Q: The target is quercetin 2,3-dioxygenase from Ignavibacteria, possibly one domain of it, and the binder is an 81-residue minibinder. How does the starting design sit?
Target sequence: MINIIKSNQRGRTKIEWLNSFHSFSFSEYFDRERMQFGPLRVLNEDFISPTGGFPTHPHKNMEIITYVLQGALEHRDSTGTHSIINAGDLQKMTAGKGVFHSEFNPSGVEEVHLFQIWITPDQADLTPSYEQITLFKDERTNKLQLVASNQKSEGRIFISQNVDLYLANLEKESEIKYKIRNGRGVFIHTISGEFFLGDALLSQGDAVEISAENEVTFSAKSDTELMLFDVKI
Starting design: MFFEGLSKEQEELMEEYLEKADEIERLIKEGREDEAFEVYKEYVEVILKTSKSYKKDSAGIFVGDPILMKLRLIKDKRYNR

Predicted starting complex, target first:
Amino acid sequence: MINIIKSNQRGRTKIEWLNSFHSFSFSEYFDRERMQFGPLRVLNEDFISPTGGFPTHPHKNMEIITYVLQGALEHRDSTGTHSIINAGDLQKMTAGKGVFHSEFNPSGVEEVHLFQIWITPDQADLTPSYEQITLFKDERTNKLQLVASNQKSEGRIFISQNVDLYLANLEKESEIKYKIRNGRGVFIHTISGEFFLGDALLSQGDAVEISAENEVTFSAKSDTELMLFDVKI
Amino acid sequence: MFFEGLSKEQEELMEEYLEKADEIERLIKEGREDEAFEVYKEYVEVILKTSKSYKKDSAGIFVGDPILMKLRLIKDKRYNR
């Protein structure tokens, strides 16, 4: 089964300092058919104005991942971590037993563009922790790079859930074949550019949910950045 | 510059947040949904107190957590019964 979600079907939150698009039910946006995809609970595309941000707030039992595309995000939390997440960085906070954190755009002039990803952990009440890595496009040009998984490896974020997160930067006409293991589903989000999934065209902000398939093939129509979640469903 | 650590008041609010989160989850699991909705009101108040700069027009953005969505699903199912 292949379910395409067009960018304009996403929920939206727009306030003085935040323009956010929700792939799943979040905040004031509620759709009973859009609650999650396996353990993937949140995929928000956020644009945060200079000096704007989320004041100190709590989380419990969630794996929270940030991918910054442009600008920077300043993170502070109750475990003592203070960090700047720059464009090209992938960051994860395990909330576990409980954590406070704040997230602000530290620039007085430049907007930050990022994705926030929430993954339901496979274990409750973990010790809160923080992990951050810098990613490089040449490691994912015309191929999928595994950037987060539940298997520890250098250069990869660890998440406490059976989820594989890939990034790819595909040049025009580049093709990817991805084999889907039995009992797994795939969620693909178009960060920028356009690609074909069979006869369907996905453009920036479009996503696709794939279940009960053994393989998918997708090819870039233009230079494309995408993210792919492989999850148990 | 230091990220200001939690004040004693904020630490107490964290404990209250965690207790209310666990209570809501337990009440939902036990099918005591009306009681869960009442505890949810207190839970939101704790979150708002945690962030003194949080404005009402940002309402519920910080409560986009799993508890809010579970409660919304419960309300939706009651409406569609």

A: The binder is a small helical protein. Its helix 1 runs along the target's Pro58, His59 and Lys60 and reaches Val99 and Phe100, with Met14, Tyr17, Leu18 and Asp22 facing the target. Helix 4 covers the target's stretch from Ser25 to Met35: Met69 sits among Ser25, Phe26 and Met35, Arg72 pairs with Glu28, and Asp76 pairs with Arg32. Between them, Ile47 meets Pro58 and Thr50 meets Phe100. Every structure and every effect on binding described here is calculated, not measured in an experiment.

Q: Met14 on helix 1 lies against the target's Val99 and Phe100. What does p.Met14Ala do?

A: The predicted effect is strongly negative, and the running best stays as it is. Met14 offers a long, greasy side chain to Val99 and Phe100. Alanine keeps only a stub, which probably leaves that hydrophobic patch poorly covered. The model places this variant too uncertainly for its new contacts to be read.

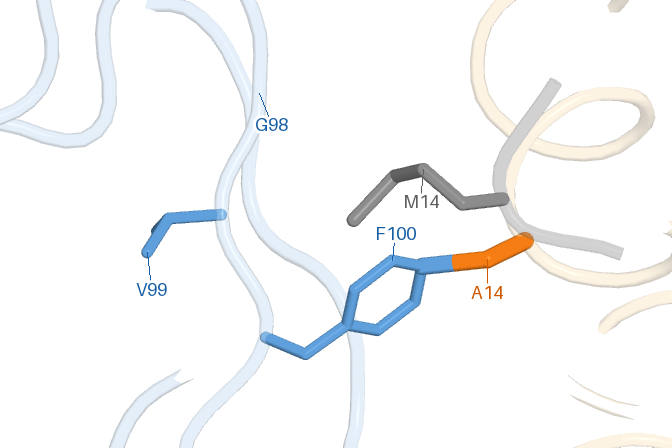
p.Met14Ala near the target's Gly98, Val99 and Phe100, with the old side chain in gray, the new one in orange and the target in blue. Dashes in these pictures mark polar contacts in a single prediction; the text goes by what most predictions agree on, which may be fewer bonds.

Q: On helix 4, Pro66 touches the target's Met62, and Met69 sits among Ser25, Phe26 and Met35. What about p.Pro66Val with p.Met69Arg?

A: This variant greatly underperforms in silico and is not kept. Arginine puts a positive charge where methionine had met Phe26 and Met35, a plausible reason for the loss. The pair was tested together, though, so valine's share is unknown, and the predicted placement is again too unsure to show what replaces the old contacts.

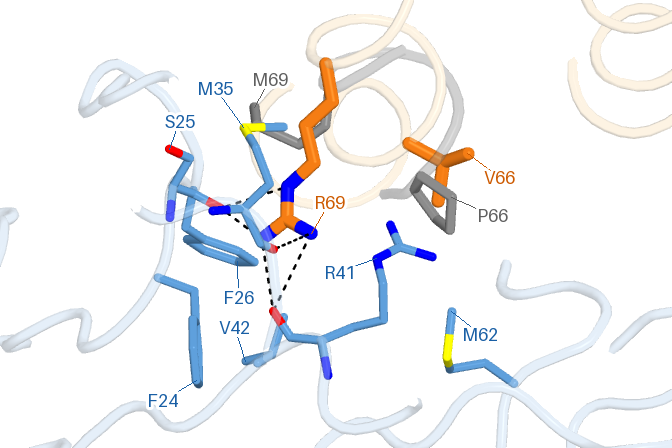
p.Pro66Val and p.Met69Arg, with target residues including Phe26, Met35, Arg41 and Met62.

Q: Ser51, in a loop, only grazes the target's Pro55 and Thr56, while Arg72 on helix 4 engages Ser27, Glu28 and Phe30. What follows from p.Ser51Ala with p.Arg72Tyr?

A: Predicted binding is much reduced, so neither substitution is carried forward. Arg72 had a salt bridge with Glu28 and a side-chain hydrogen bond to the backbone of Ser27; Tyr72 retains only the packing on Phe30. A neutral tyrosine cannot replace the charge pairing, which may explain much of the drop. The binder also shifts, and new contacts from Phe3, Leu18 and Tyr54 do not make up for it.

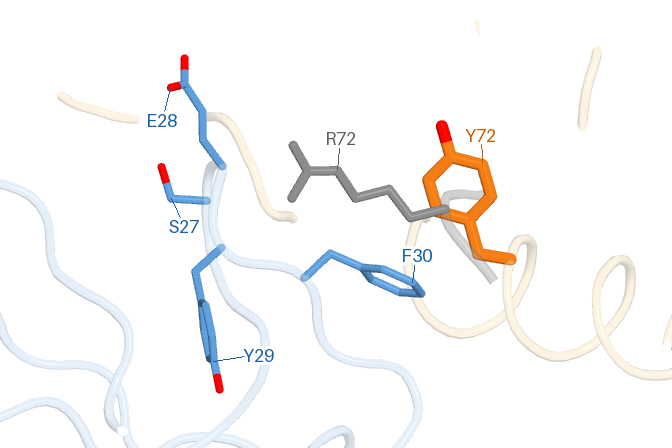
p.Arg72Tyr beside the target's Ser27, Glu28, Tyr29 and Phe30.

Q: Phe3, near the N-terminus, lies on the target's Arg76, and Gly60 on helix 3 comes close to Ser27. What about p.Phe3Tyr with p.Gly60His?

A: The pair is predicted to strengthen binding, and this variant becomes the running best. Tyr3 makes only loose contact around Arg76, Gly80 and His82. At position 60, the binder's backbone now hydrogen-bonds to Ser27, and the histidine packs on Glu28, which glycine, lacking a side chain, could not do. Thr50 also gains a hydrogen bond to the backbone of Thr56. The clearer gains lie at His60, but the two substitutions were never separated.

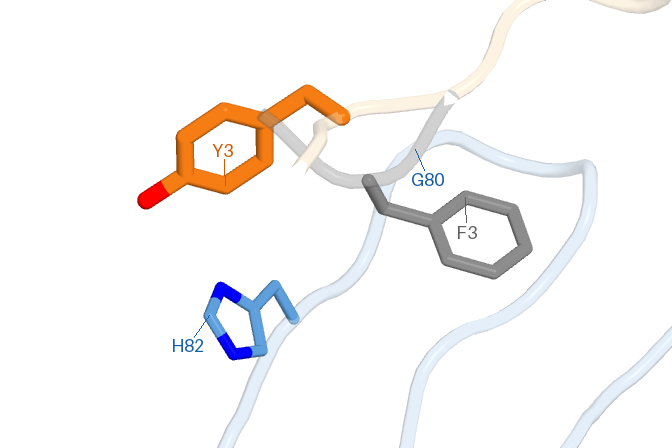
p.Phe3Tyr near the target's Gly80 and His82, with the old binder laid onto the new pose.

Q: Starting from that variant, Leu18 on helix 1 rests on the target's Lys60. What does p.Leu18Val do?

A: It outperforms the running best in silico and replaces it, so Tyr3, His60 and Val18 are all carried forward. Val18 still packs on Lys60. Elsewhere, Ser53 now meets Pro55 and Tyr54 meets Thr56, while Gln10 and Ser51 lose contacts. The smaller side chain may simply fit better here, but the contacts do not settle the reason.

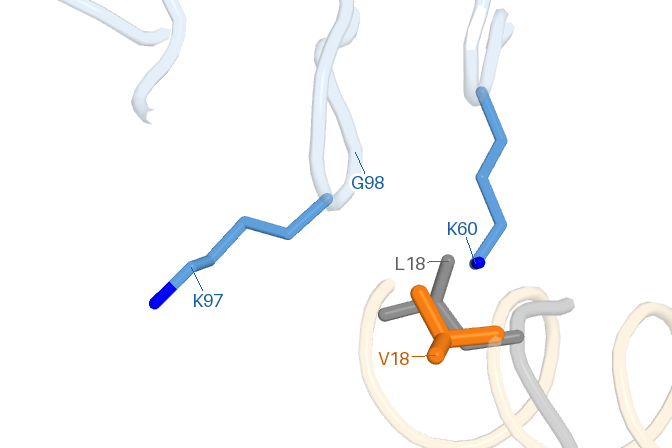
p.Leu18Val near the target's Lys60, Lys97 and Gly98.

Q: Tyr17 on helix 1 packs on the target's Pro58, His59 and Lys60, and its side chain hydrogen-bonds to the backbone of Lys60. Pro66 touches Met62 and Trp118. What about p.Tyr17Phe with p.Pro66Asp?

A: Predicted binding is unchanged, and the running best stands. Phe17 keeps all three packing contacts but loses the hydrogen bond. Asp66 gains a salt bridge with the target's Arg41, keeps Met62 and gives up Trp118. Either both changes matter little, or a gain at one position hides a loss at the other.

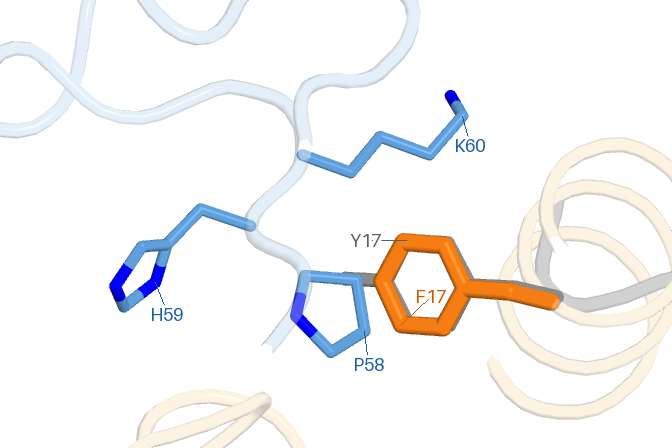
p.Tyr17Phe beside the target's Pro58, His59 and Lys60.

Q: Phe2, in the N-terminal loop, lies near the target's Ser78, Thr79 and Gly80. What does p.Phe2Ile change?

A: Nothing noticeable: the predicted effect is neutral, and the substitution is not adopted. Phe2 had only a loose hold on those residues, and Ile2 has no lasting contact with the target. With so little at stake in the contacts, a flat result is unsurprising.

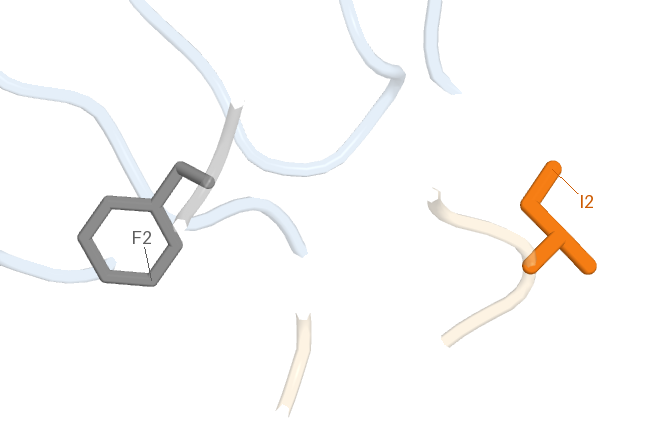
p.Phe2Ile, with the old binder laid onto the new pose and no target residue close enough to be drawn.

Q: Back at helix 1 and the loop after helix 2, what about p.Tyr17Leu with p.Ser51Met?

A: This variant is predicted to weaken binding and is set aside. Leu17 still packs on Pro58 but loses His59, Lys60 and the hydrogen bond, perhaps because it lacks the reach of an aromatic ring. Met51 finds no steady partner on the target. The binder also shifts, and Met14 lets go of Gly98 and Val99. The two substitutions cannot be judged separately.

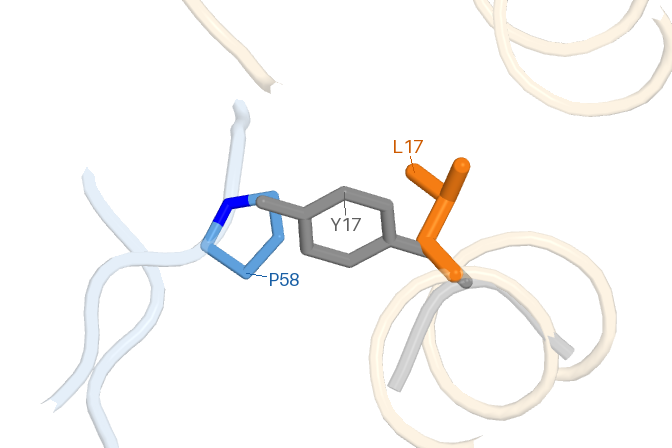
p.Tyr17Leu near the target's Pro58, with the old binder laid onto the new pose.

Q: What does p.Arg72Leu, on its own, do opposite Ser27, Glu28 and Phe30?

A: It is expected to hurt, and Arg72 stays. Leu72 still packs on Phe30, but the salt bridge with Glu28 and the hydrogen bond to the backbone of Ser27 are gone. Leucine can supply neither, so the polar contacts probably matter here beyond the packing.

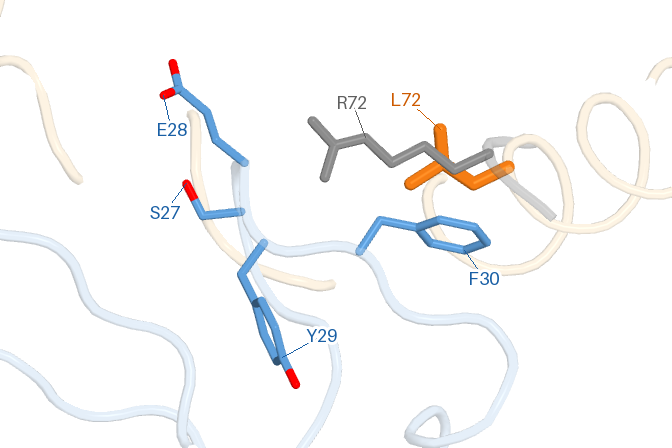
p.Arg72Leu beside the target's Ser27, Glu28, Tyr29 and Phe30.

Q: Tyr3 now lies loosely against the target's Gly80, with Arg76 nearby. What about p.Tyr3Glu?

A: Predicted binding is unchanged, so Tyr3 remains. Glu3 forms a salt bridge with Arg76, and Phe2 packs on that same arginine. Opposite charges suit each other, yet the new pairing brings no predicted benefit, perhaps because this contact lies in a loop near the chain's end.

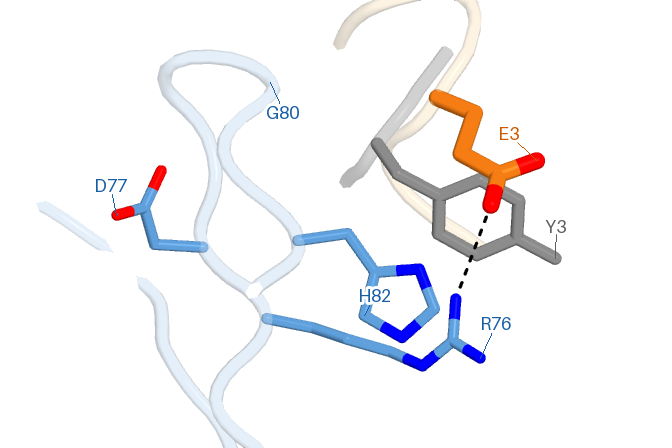
p.Tyr3Glu near the target's Arg76, Asp77, Gly80 and His82.

Q: Gln10 on helix 1 grazes the target's Phe100. What does p.Gln10Ile do?

A: This variant underperforms in silico and is dropped. Ile10 does pack on Phe100, a sensible hydrophobic match. However, Thr50 loses its packing on Thr56, Ser53 leaves Pro55, and Tyr54 loses its hydrogen bond to the backbone of Thr56. Those losses may outweigh the local gain, though the contacts do not show why they occur.

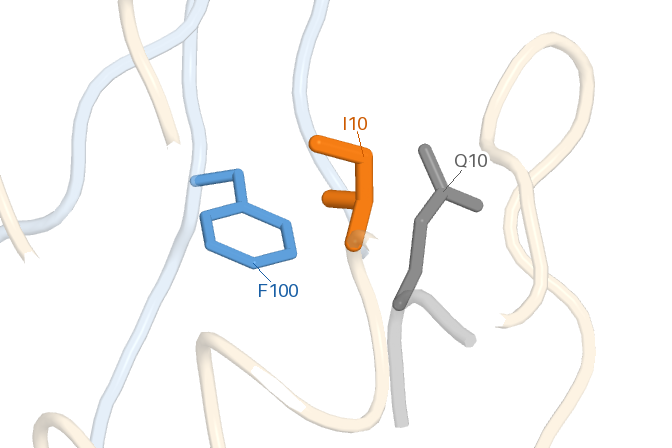
p.Gln10Ile beside the target's Phe100.

Q: Leu6 packs on the target's Ser78 and Phe100, and Leu73 on helix 4 lies close to Phe30 and Arg32. What about p.Leu6Met with p.Leu73Glu?

A: Predicted binding is reduced, and neither substitution is kept. Met6 holds the same two residues as Leu6. Glu73 packs on Met35, where a charged side chain is a doubtful match for a greasy one. Tyr54 also loses its hydrogen bonds to the backbones of Pro55 and Thr56. This variant alone cannot assign the blame.

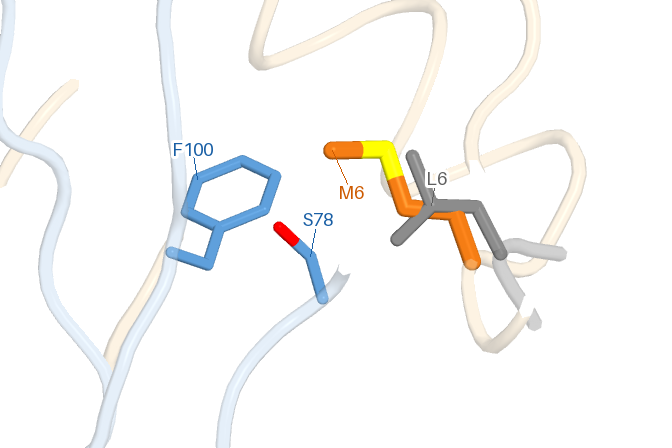
p.Leu6Met beside the target's Ser78 and Phe100.

Q: Leu13 on helix 1 skims the target's Phe100, and Asp76 on helix 4 forms a salt bridge with Arg32. What about p.Leu13Arg with p.Asp76Asn?

A: The predicted effect is strongly negative, and the running best holds. Arg13 touches Phe100 as lightly as Leu13 did. Asn76 keeps Phe30 but loses Arg32 altogether; being neutral, it cannot form the salt bridge. That is a likely contributor, although Arg13 may add to the harm.

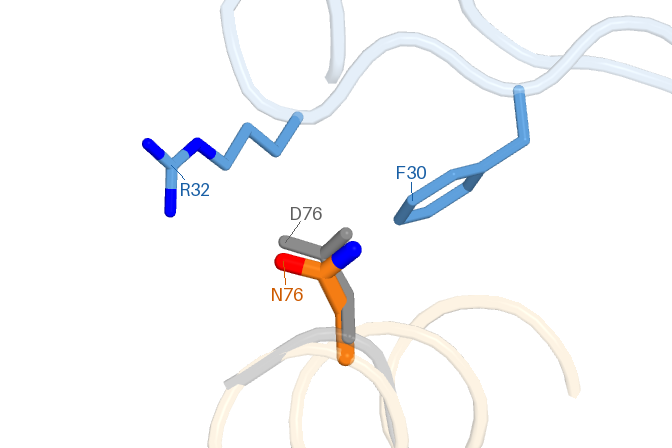
p.Asp76Asn beside the target's Phe30 and Arg32.

Q: Asp22 on helix 1 forms a salt bridge with the target's Lys60, and Met69 sits among Ser25, Phe26 and Met35. What about p.Asp22Tyr with p.Met69Ile?

A: Together they are predicted to weaken binding greatly, and both are rejected. Tyr22 trades the salt bridge for hydrogen bonds to Lys60, Asn61 and Asp125, and Ile69 keeps all three of methionine's partners. On contacts alone, so large a drop is not explained. Losing the charge pairing with Lys60 may play a part.

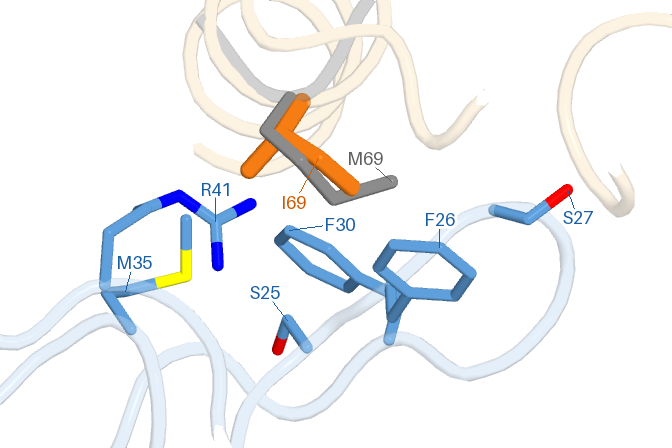
p.Met69Ile near target residues including Ser25, Phe26 and Met35.

Q: Ile47 on helix 2 packs on the target's Pro58. What about p.Ile47Leu with p.Asp76Phe?

A: This variant falls far short of the running best in silico. Leu47 still packs on Pro58, and Phe76 still packs on Phe30 and Arg32, but the salt bridge with Arg32 is lost. Packing without the negative charge may not be enough at position 76. Tyr54 also loses its hold on Thr56, and the shares of the two substitutions remain unresolved.

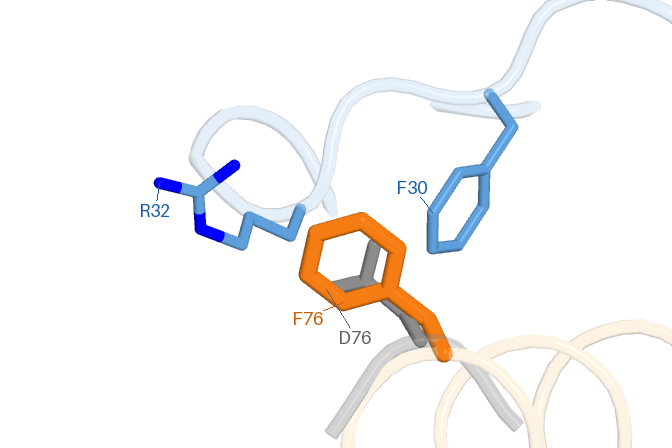
p.Asp76Phe beside the target's Phe30 and Arg32.

Q: What does p.Tyr17Val do when made alone?

A: It is expected to hurt badly, and Tyr17 stays. Val17 keeps only Pro58, losing His59, Lys60 and the hydrogen bond to the Lys60 backbone. Valine is small and has no ring, which probably leaves this surface underfilled. Thr50 and Tyr54 lose contacts with Thr56 as well.

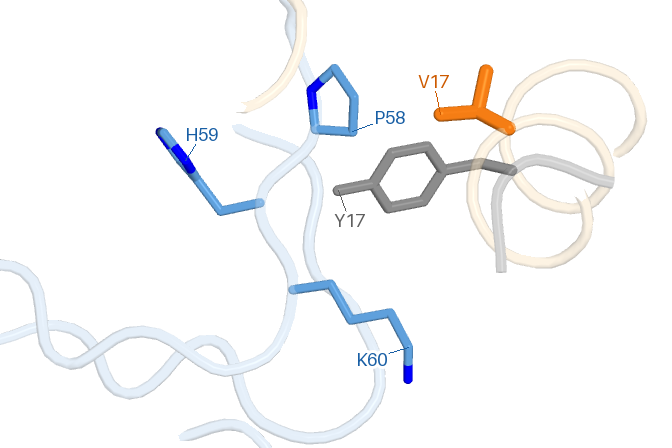
p.Tyr17Val beside the target's Pro58, His59 and Lys60.

Q: And p.Leu6Met without any change at Leu73?

A: Predicted binding is unchanged, so Leu6 is retained. Met6 packs on the same Ser78 and Phe100, as expected of two greasy side chains of similar size. The earlier loss with p.Leu73Glu therefore points to the glutamate, or to the combination.

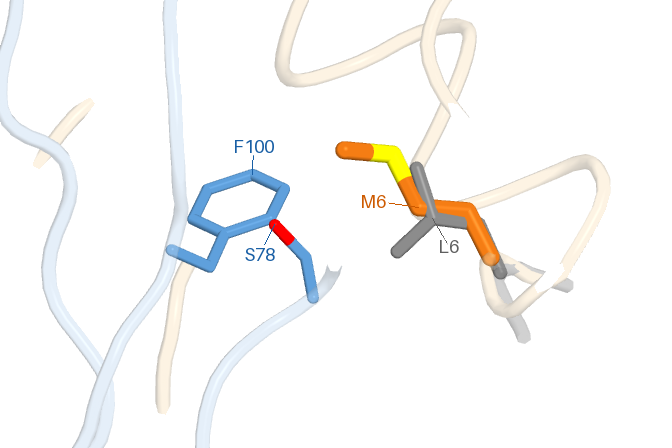
p.Leu6Met, made alone, beside the target's Ser78 and Phe100.

Q: Which design ends as the overall best?

A: It is the variant with p.Phe3Tyr, p.Gly60His and p.Leu18Val, which outperforms the starting design by a large margin in silico.
Final design: MFYEGLSKEQEELMEEYVEKADEIERLIKEGREDEAFEVYKEYVEVILKTSKSYKKDSAHIFVGDPILMKLRLIKDKRYNR

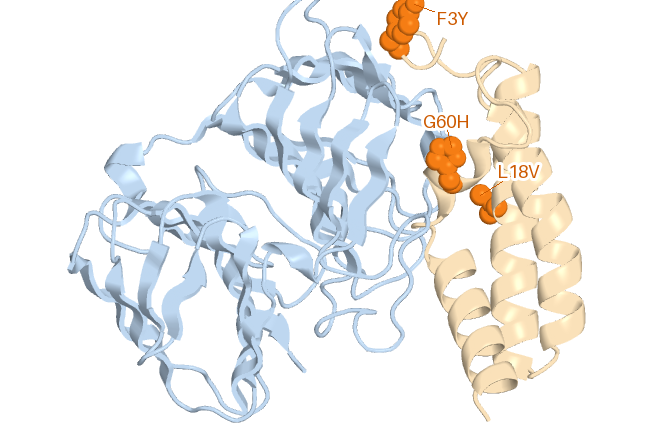
The whole final complex, with the target in pale blue, the binder in pale orange and the side chains that differ from the start as orange spheres.

Q: What does this target want from a binder?

A: The predictions favor a greasy side chain at position 14 against Val99 and Phe100, where alanine is too small. Position 17 favors an aromatic ring over Pro58, His59 and Lys60; phenylalanine appears tolerated, though only tested alongside another change, while valine fails alone. Position 72 favors arginine, for Glu28 and the Ser27 backbone. Aspartate at position 76 suits Arg32, and aspartate at 22 suits Lys60, though replacements at both were tested only in pairs. Methionine at 69 fits beside Phe26 and Met35; arginine and isoleucine there both came in losing pairs. Valine at 18 is favored over leucine, and histidine at 60 looks helpful, with the credit shared with Tyr3. Positions 2, 3 and 6 tolerate the single substitutions tried. What to avoid is trimming the side chains at 14 and 17, giving up the charge pairing at 72, and assuming that an added contact, such as Ile10 on Phe100, must improve predicted binding.